# A minibinder for a ubiquinol-cytochrome C chaperone

The target was the ubiquinol-cytochrome C chaperone from Rhodospirillales, or possibly one domain of it.

Target sequence: MIWKRFFASQQRDPAAWSLYEAIVAQARTPGLYRDLGIPDSLDGRFEAIVLHLVLVLRRLKRDFPEGLDLAEALQEAFFADMDRSLREMGAGDLGVGKRVKRMAEGFMGRLGSYEAALDRFPVDGEENLRAVLRRNVFGTLPDGQGDLAGLAAYALAQAAALDAQDGTELRQGRPTFVAASVVAENG

Starting binder, the first template: MISLEFFKKSPKIVKFLIERFGIKSEDLEKIIELLETLDLEELKKKKDVFGKFSESQIRALYAIVKSAR

Modelled complex:
Amino acid sequence: MIWKRFFASQQRDPAAWSLYEAIVAQARTPGLYRDLGIPDSLDGRFEAIVLHLVLVLRRLKRDFPEGLDLAEALQEAFFADMDRSLREMGAGDLGVGKRVKRMAEGFMGRLGSYEAALDRFPVDGEENLRAVLRRNVFGTLPDGQGDLAGLAAYALAQAAALDAQDGTELRQGRPTFVAASVVAENG
Amino acid sequence: MISLEFFKKSPKIVKFLIERFGIKSEDLEKIIELLETLDLEELKKKKDVFGKFSESQIRALYAIVKSAR
Repeated sequence: MIWKRFFASQQRDPAAWSLYEAIVAQARTPGLYRDLGIPDSLDGRFEAIVLHLVLVLRRLKRDFPEGLDLAEALQEAFFADMDRSLREMGAGDLGVGKRVKRMAEGFMGRLGSYEAALDRFPVDGEENLRAVLRRNVFGTLPDGQGDLAGLAAYALAQAAALDAQDGTELRQGRPTFVAASVVAENG
Repeated sequence: MISLEFFKKSPKIVKFLIERFGIKSEDLEKIIELLETLDLEELKKKKDVFGKFSESQIRALYAIVKSAR
């Protein structure tokens, strides 16, 4: 299977793995869960990683051609980590392959939806971004739970920080992220 | 107040505010000064300046300016 080869290659691009580790570290920030209301569950943690990953991928793809190569390597690092996590949870070989394929399809859908919502923001406002976040991050919560306005604000602020960051620093695996506390209403 | 220093330190952020939030250049200094000096609750109440922005947009602007310092 071609994606199993991608997962076995995780040692090939240190900058991509440094970026991925920084994404995971930021996605584990307690304020995202405590203050913004992302569910502190396996699904919520996955959605937090995907949100940050999409933001970084979007920023990288704007830098030709070096950003495109690193964006591909970063996606490979993400899928390699997900394959490892599924195997550690005891999925069989046939089960892992099917779950990885389903996850990849779900990720590509999220990538498209988040990018479109962010690109359209100057024209449409954040309505589409809030809809994508509600569906993906808060979909398992009762209506009105979670700070959807704050999470949308967080995504917009992260897009600004990444846009302003020097592309060389980013490509060396040192992203600049906004702290979740700056969008939280309780400080 | 360090609004002019903000402009000098963060020209890409200023460009982002104009292009992505539609903030007119003549309003930038006042808007950034308020974002630097008021808390979120006070900003939400200042409808004469921030009434055209949604809650998400006000919180994003606040976070962008505070993080760019």

All structures and binding effects here were computed rather than measured, and may be mistaken.

## 1. Variant E19L/Y62Q

The binder's Glu19 and Tyr62 only grazed the target, at Pro122 and Val182 respectively. Carrying E19L/Y62Q, the binder formed a predicted interaction far weaker than the template's. No reliable binding pose emerged, a loss that such marginal contacts did not explain. Neither edit was kept.

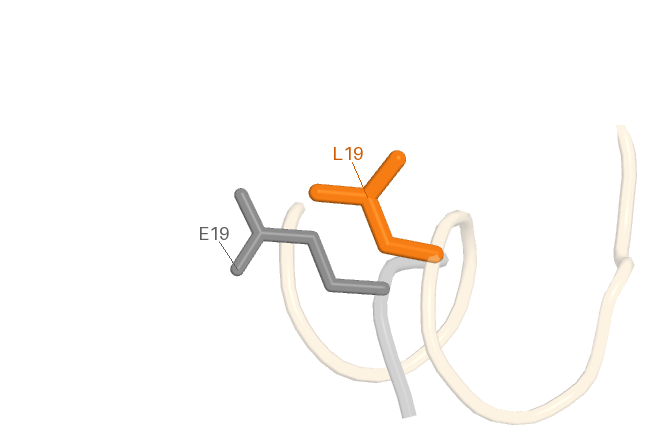
E19L laid onto the template's pose, with no target residue near enough to draw; close-ups show old side chains gray, new ones orange and target residues blue. These views use one predicted model apiece and draw its polar contacts as dashes; the text goes by what most predictions agree on, which may be fewer bonds.

## 2. Variant F16P/R20K/Q57R

Binder Phe16 lay against target Ala159, Ala160 and Asp163. Binder Arg20 touched target Pro122 and hydrogen-bonded to the Leu118 backbone, close to the like-charged Arg58. Binder Gln57 contacted target Phe121 and hydrogen-bonded to Glu126. As a result of the three edits, predicted affinity decreased.

Lys20 and Arg57 formed salt bridges to target Asp163 and Glu126, but Pro16 made no stable contact, and binder Ile13 lost its packing. Proline, which lacks a backbone NH, may have distorted helix 2. The template was retained.

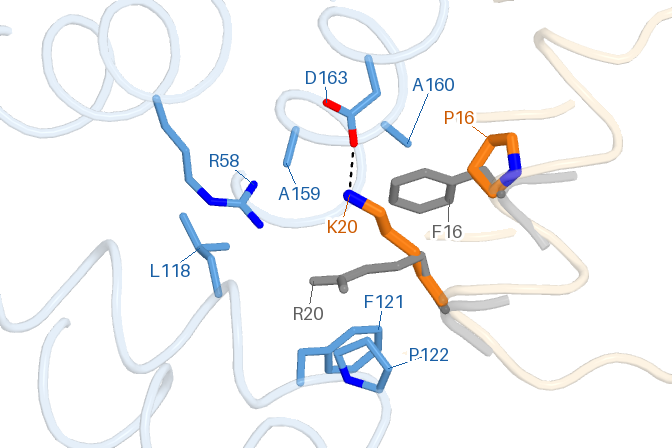
R20K and F16P with target Arg58, Leu118, Pro122, Ala159, Ala160 and Asp163.

## 3. Variant F16L/F21N/L40F

Besides Phe16, this variant altered binder Phe21, which rested on target Phe121, and binder Leu40, which brushed target Ala184. The modelled effect was to weaken binding greatly. No pose could be assigned with confidence. Replacing a hydrophobic ring with polar asparagine was a plausible cause, though it was not tested alone. The edits were discarded.

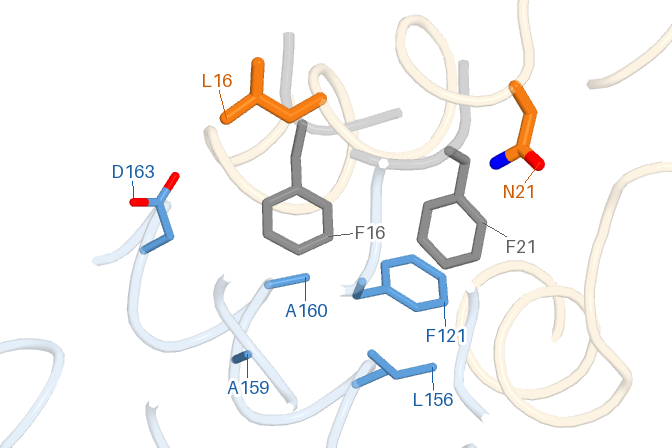
F16L and F21N laid onto the template's pose, with target Phe121, Leu156, Ala159, Ala160 and Asp163.

## 4. Variant R20H/L40A/K44Q

Binder Arg20 bonded to the target's Leu118 backbone, binder Leu40 just reached target Ala184, and binder Lys44 formed a salt bridge with target Glu185. When introduced together, the edits severely impaired predicted binding. The complex had no dependable pose. Losing two positive charges beside acidic parts of the target may have contributed, as may lost packing within the binder. The template stood.

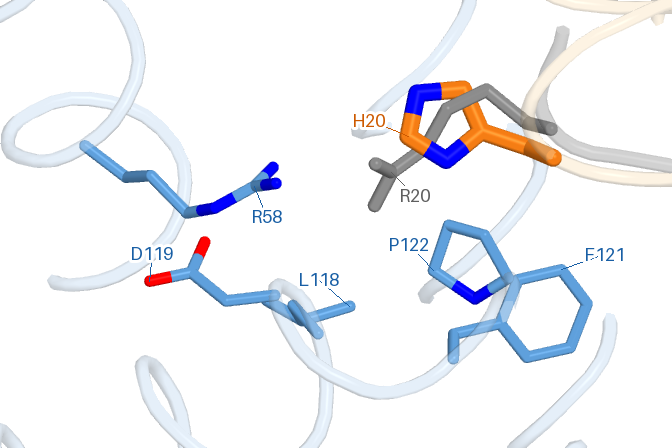
R20H with target Arg58, Leu118, Asp119, Phe121 and Pro122.

## 5. Variant R59K/A60L/Y62M

In the binder's helix 6, Arg59 formed salt bridges to target Asp147 and Glu185 and a hydrogen bond to the Val183 backbone. Binder Ala60 sat against target Ala153 and Leu156, and binder Tyr62 skimmed target Val182. With these edits made, the binder was expected to bind far worse.

Its placement became uncertain. Lysine keeps the charge but lacks arginine's spread of hydrogen-bond donors, and leucine may have been too large for the space around Ala60. Nothing was carried forward.

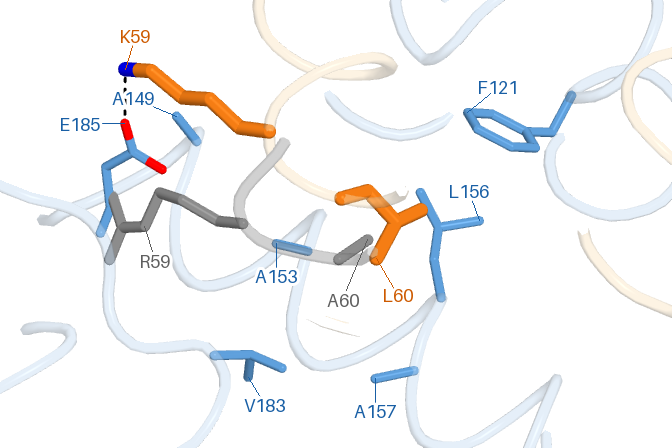
R59K and A60L with target Ala153, Leu156, Val183 and Glu185.

## 6. Variant K12T/S54G

Binder Lys12 leaned on target Ala164, while Ser54, in a binder loop, hydrogen-bonded to target Glu126. With K12T/S54G, the computed interaction was much weaker than the template's. No convincing pose was found. Glycine removed the bonding hydroxyl and threonine is less suited to a helix than lysine, so either could have been responsible. Both were dropped.

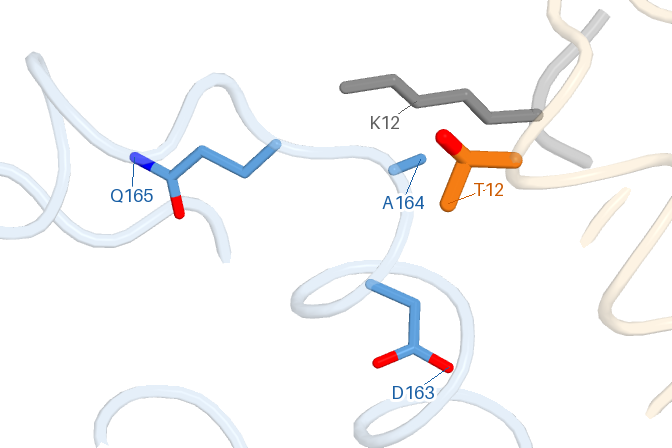
K12T with target Asp163, Ala164 and Gln165.

## 7. Variant I13V/S56V

Binder Ile13 contacted target Ala160 and Ala164. Binder Ser56 lay against target Glu126 and Ala149, hydrogen-bonding to Arg130 and the Ala149 backbone. Following I13V/S56V, predicted affinity increased.

Val56 gave up those hydrogen bonds but extended its packing to target Ala152 and Ala153, while Val13 kept only a faint contact with Ala164. Covering the alanine methyl groups with a compact nonpolar side chain probably outweighed the lost bonds, although the edits were not separated. This variant became the template.

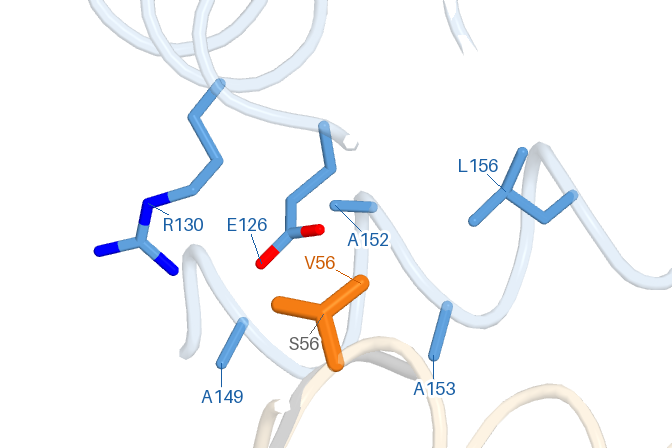
S56V with target Glu126, Arg130, Ala149, Ala152 and Ala153.

## 8. Variant K12M/A63Y

Binder Lys12 touched target Ala164, and binder Ala63 touched target Val182. What K12M/A63Y did to predicted binding was weaken it sharply.

Met12 preserved its contact, and Tyr63 reached target Ala153, Tyr154, Ala157, Val182 and Val183. Elsewhere, binder Arg20 gained a salt bridge to target Asp163, but both it and binder Arg59 lost their hydrogen bonds to the target backbone. The large ring may have pushed the partners out of register despite touching more surface. The template was unchanged.

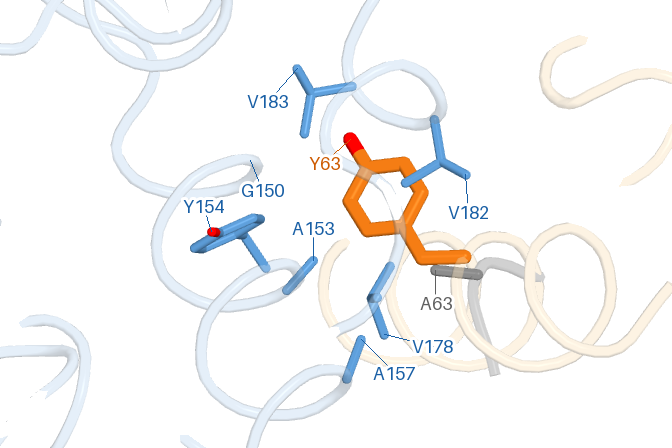
A63Y with target Ala153, Tyr154, Ala157, Val182 and Val183.

## 9. Variant F16Y/S54Y

Binder Phe16 covered target Ala159, Ala160 and Asp163, and binder Ser54 bonded to target Glu126. Placed in the template, the two tyrosines greatly impaired modelled binding. No trustworthy pose remained. A tyrosine at 54 would hold its hydroxyl far from where serine's sat, perhaps breaking the bond, though the edit at 16 could also have mattered. Neither was adopted.

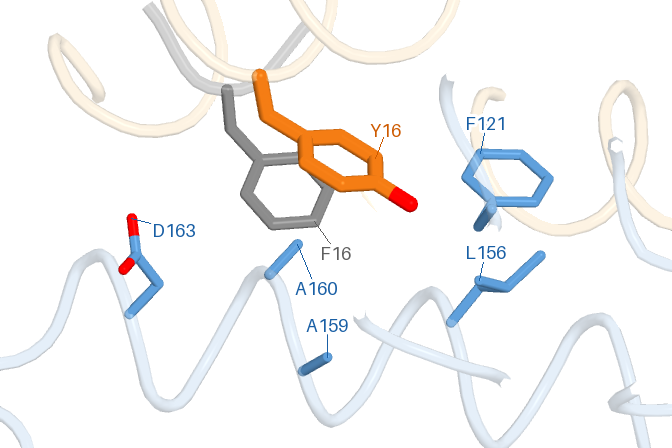
F16Y laid onto the template's pose, with target Phe121, Leu156, Ala159, Ala160 and Asp163.

## 10. Variant F16W/V56I

This variant enlarged both Phe16 and Val56, the binder residue packed against target Glu126, Ala149, Ala152 and Ala153. Once both edits were made, the binder was predicted to bind far worse.

Both sites kept their partners, while Trp16 added a hydrogen bond to target Asp163 and Ile56 a contact with target Arg130. These gains did not explain the outcome, and crowding at either site was only a conjecture. The template was kept.

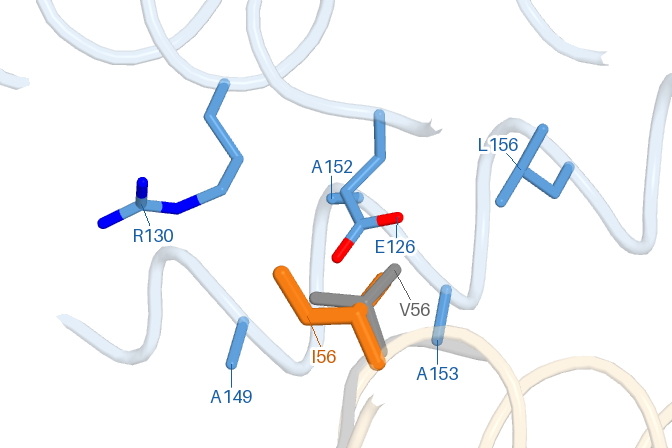
V56I with target Glu126, Arg130, Ala149, Ala152 and Ala153.

## 11. Variant K12F/R20L/I64T

Binder Lys12 met target Ala164, binder Arg20 met target Pro122 and the Leu118 backbone, and binder Ile64 covered target Ala157 and Ala160. Bearing the three edits, the binder made a far weaker predicted interaction than the template.

Phe12 moved onto target Phe121, Leu156, Ala159 and Ala160, and binder Phe16 lost its contacts, suggesting that helix 2 had shifted. Leu20 retained only Pro122. The smaller, polar Thr64 scarcely reached its alanines, which probably cost hydrophobic packing. The edits were set aside.

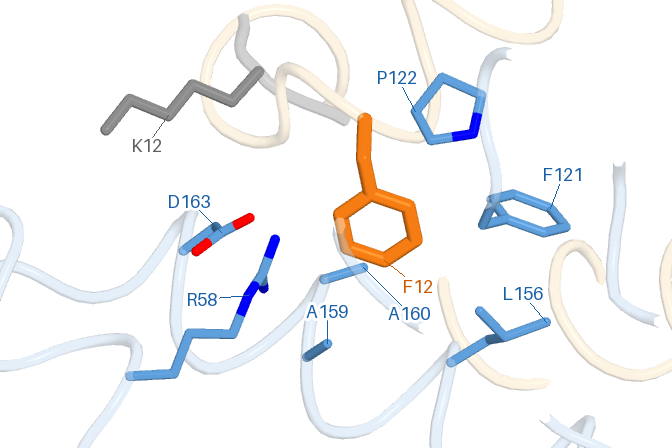
K12F, with the old binder laid onto the new pose, and target Phe121, Leu156, Ala159 and Ala160.

## 12. Variant I2T/D39S/Y62K

Binder Ile2 and Asp39, both in loops, had no persistent contact with the target, and binder Tyr62 only brushed target Val182. As a result of I2T/D39S/Y62K, computed affinity rose.

None of the new residues touched the target consistently, so contacts offered no explanation. The binder's more positive net charge may have suited the acidic groups around the site. All three edits passed into the new template.

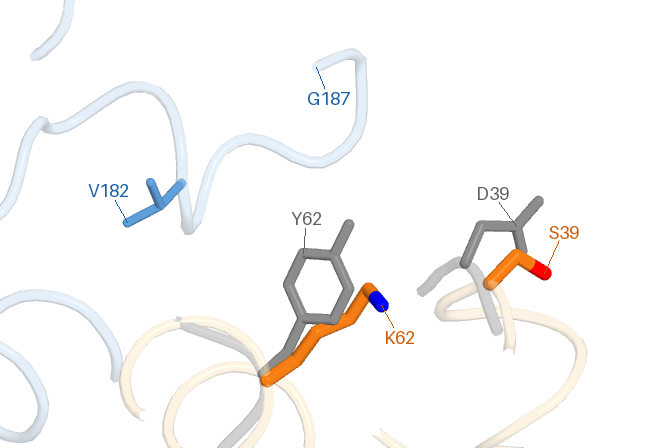
Y62K and D39S with target Val182 and Gly187.

## 13. Variant K12V/E19Q/S54T

Binder Lys12 rested on target Ala164, binder Glu19 grazed target Pro122, and binder Ser54 bonded to target Glu126. The predicted effect of the edits was to weaken binding greatly. The pose was no longer well defined. Threonine retains a hydroxyl, so if position 54 was responsible, shape mattered too; valine may also have destabilized helix 2. The template remained.

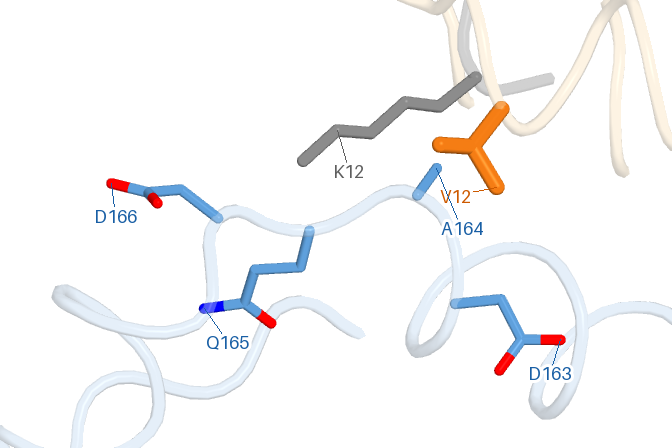
K12V with target Asp163, Ala164, Gln165 and Asp166.

## 14. Variant Q57H/R59P

Binder Gln57 contacted target Phe121 and Glu126, while binder Arg59 engaged target Asp147 and the Val183 backbone. When introduced into this binder, Q57H/R59P severely impaired predicted binding. No credible pose was obtained. Proline could make neither of arginine's polar interactions and probably disturbed helix 6, obscuring any effect of histidine. Both edits were abandoned.

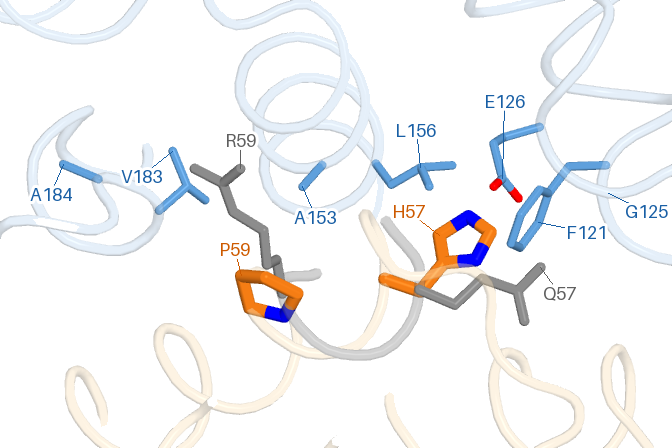
R59P and Q57H laid onto the template's pose, with target Phe121, Glu126 and Val183.

## 15. Variant F16I/S67H

Binder Phe16 spanned target Ala159, Ala160 and Asp163, and binder Ser67 touched target Val178. With F16I/S67H in place, the binder was expected to bind better.

Ile16 contacted only target Ala160, while His67 reached both Thr176 and Val178. Binder Arg20 exchanged its bond to the target's Leu118 backbone for a salt bridge with Asp163. An aromatic ring at 16 was thus dispensable here. The histidine's reach or the new ion pair may have supplied the gain, but neither edit was isolated. This variant became the template.

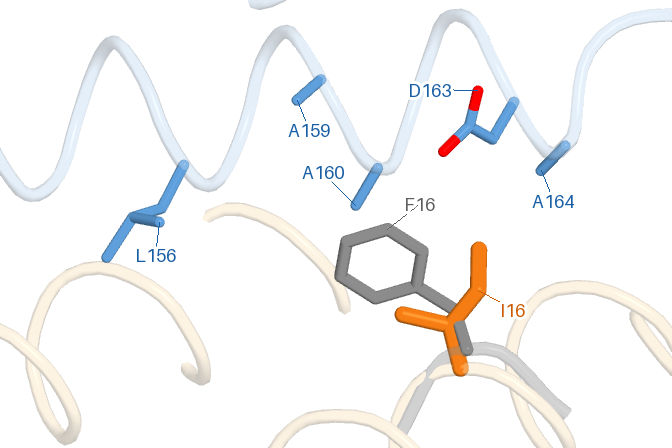
F16I with target Leu156, Ala159, Ala160 and Asp163.

## 16. Variant S3A/E55D

Binder Ser3, in helix 1, made no lasting target contact, and binder Glu55 lay near the like-charged target Glu185. Carrying S3A/E55D, the binder formed a predicted interaction that roughly matched the template's.

Ala3 stayed clear of the target, while the shorter Asp55 drew away from Glu185 and lightly touched target Ala149. The repulsion had perhaps cost little. Neither edit was retained.

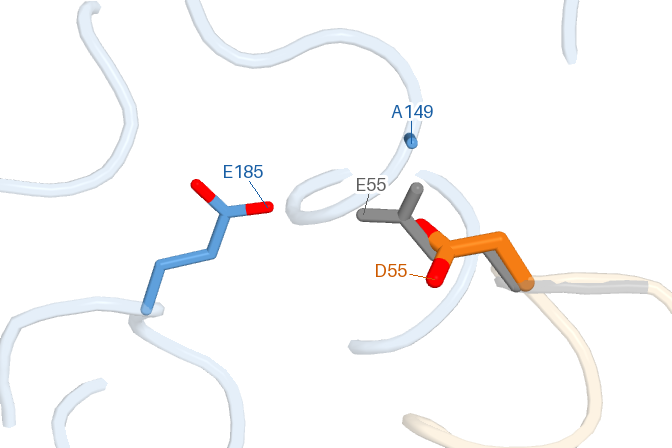
E55D with target Ala149 and Glu185.

## The resulting design

The best design was variant 15, carrying I2T/I13V/F16I/D39S/S56V/Y62K/S67H. It had a confidently modelled interface and was predicted to bind far better than the starting binder.

Final sequence: MTSLEFFKKSPKVVKILIERFGIKSEDLEKIIELLETLSLEELKKKKDVFGKFSEVQIRALKAIVKHAR

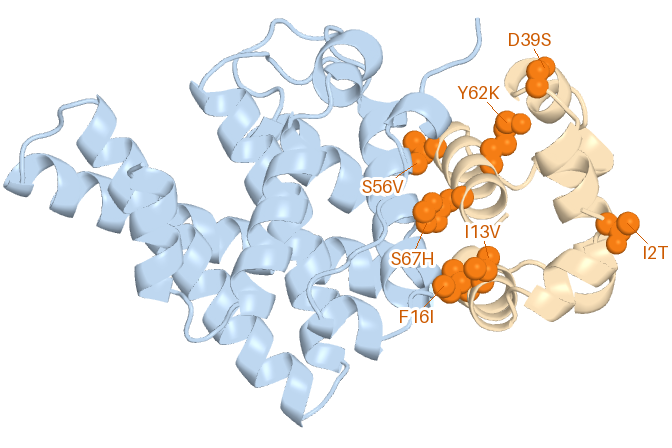
The whole final complex, with the target pale blue, the binder pale orange and side chains that differ from the start as orange spheres.

## What the target favored

The predictions favored close packing of the binder's helices 6 and 2 against an alanine-rich target helix. Binder Val56, Ala60, Ile64 and Ile16 covered the stretch from target Ala149 to Ala160, suggesting a preference for compact nonpolar side chains. Around them, binder Phe21 met target Phe121, binder Ala63 and Lys66 met target Val182, and binder His67 met target Thr176 and Val178.

The favored polar groups complemented target acids: binder Ser54 and Gln57 at Glu126, binder Arg59 at Asp147, and binder Arg20 at Asp163. Every variant that replaced binder Lys12, Arg20, Ser54, Gln57 or Arg59 lost predicted affinity.

The predictions argued against proline in the contacting helices, greater bulk at binder positions 16, 56, 60 and 63, and polar replacements for Phe21 or Ile64. Extra contacts alone did not ensure stronger modelled binding. Because every variant combined edits, these preferences remained inferences about individual positions.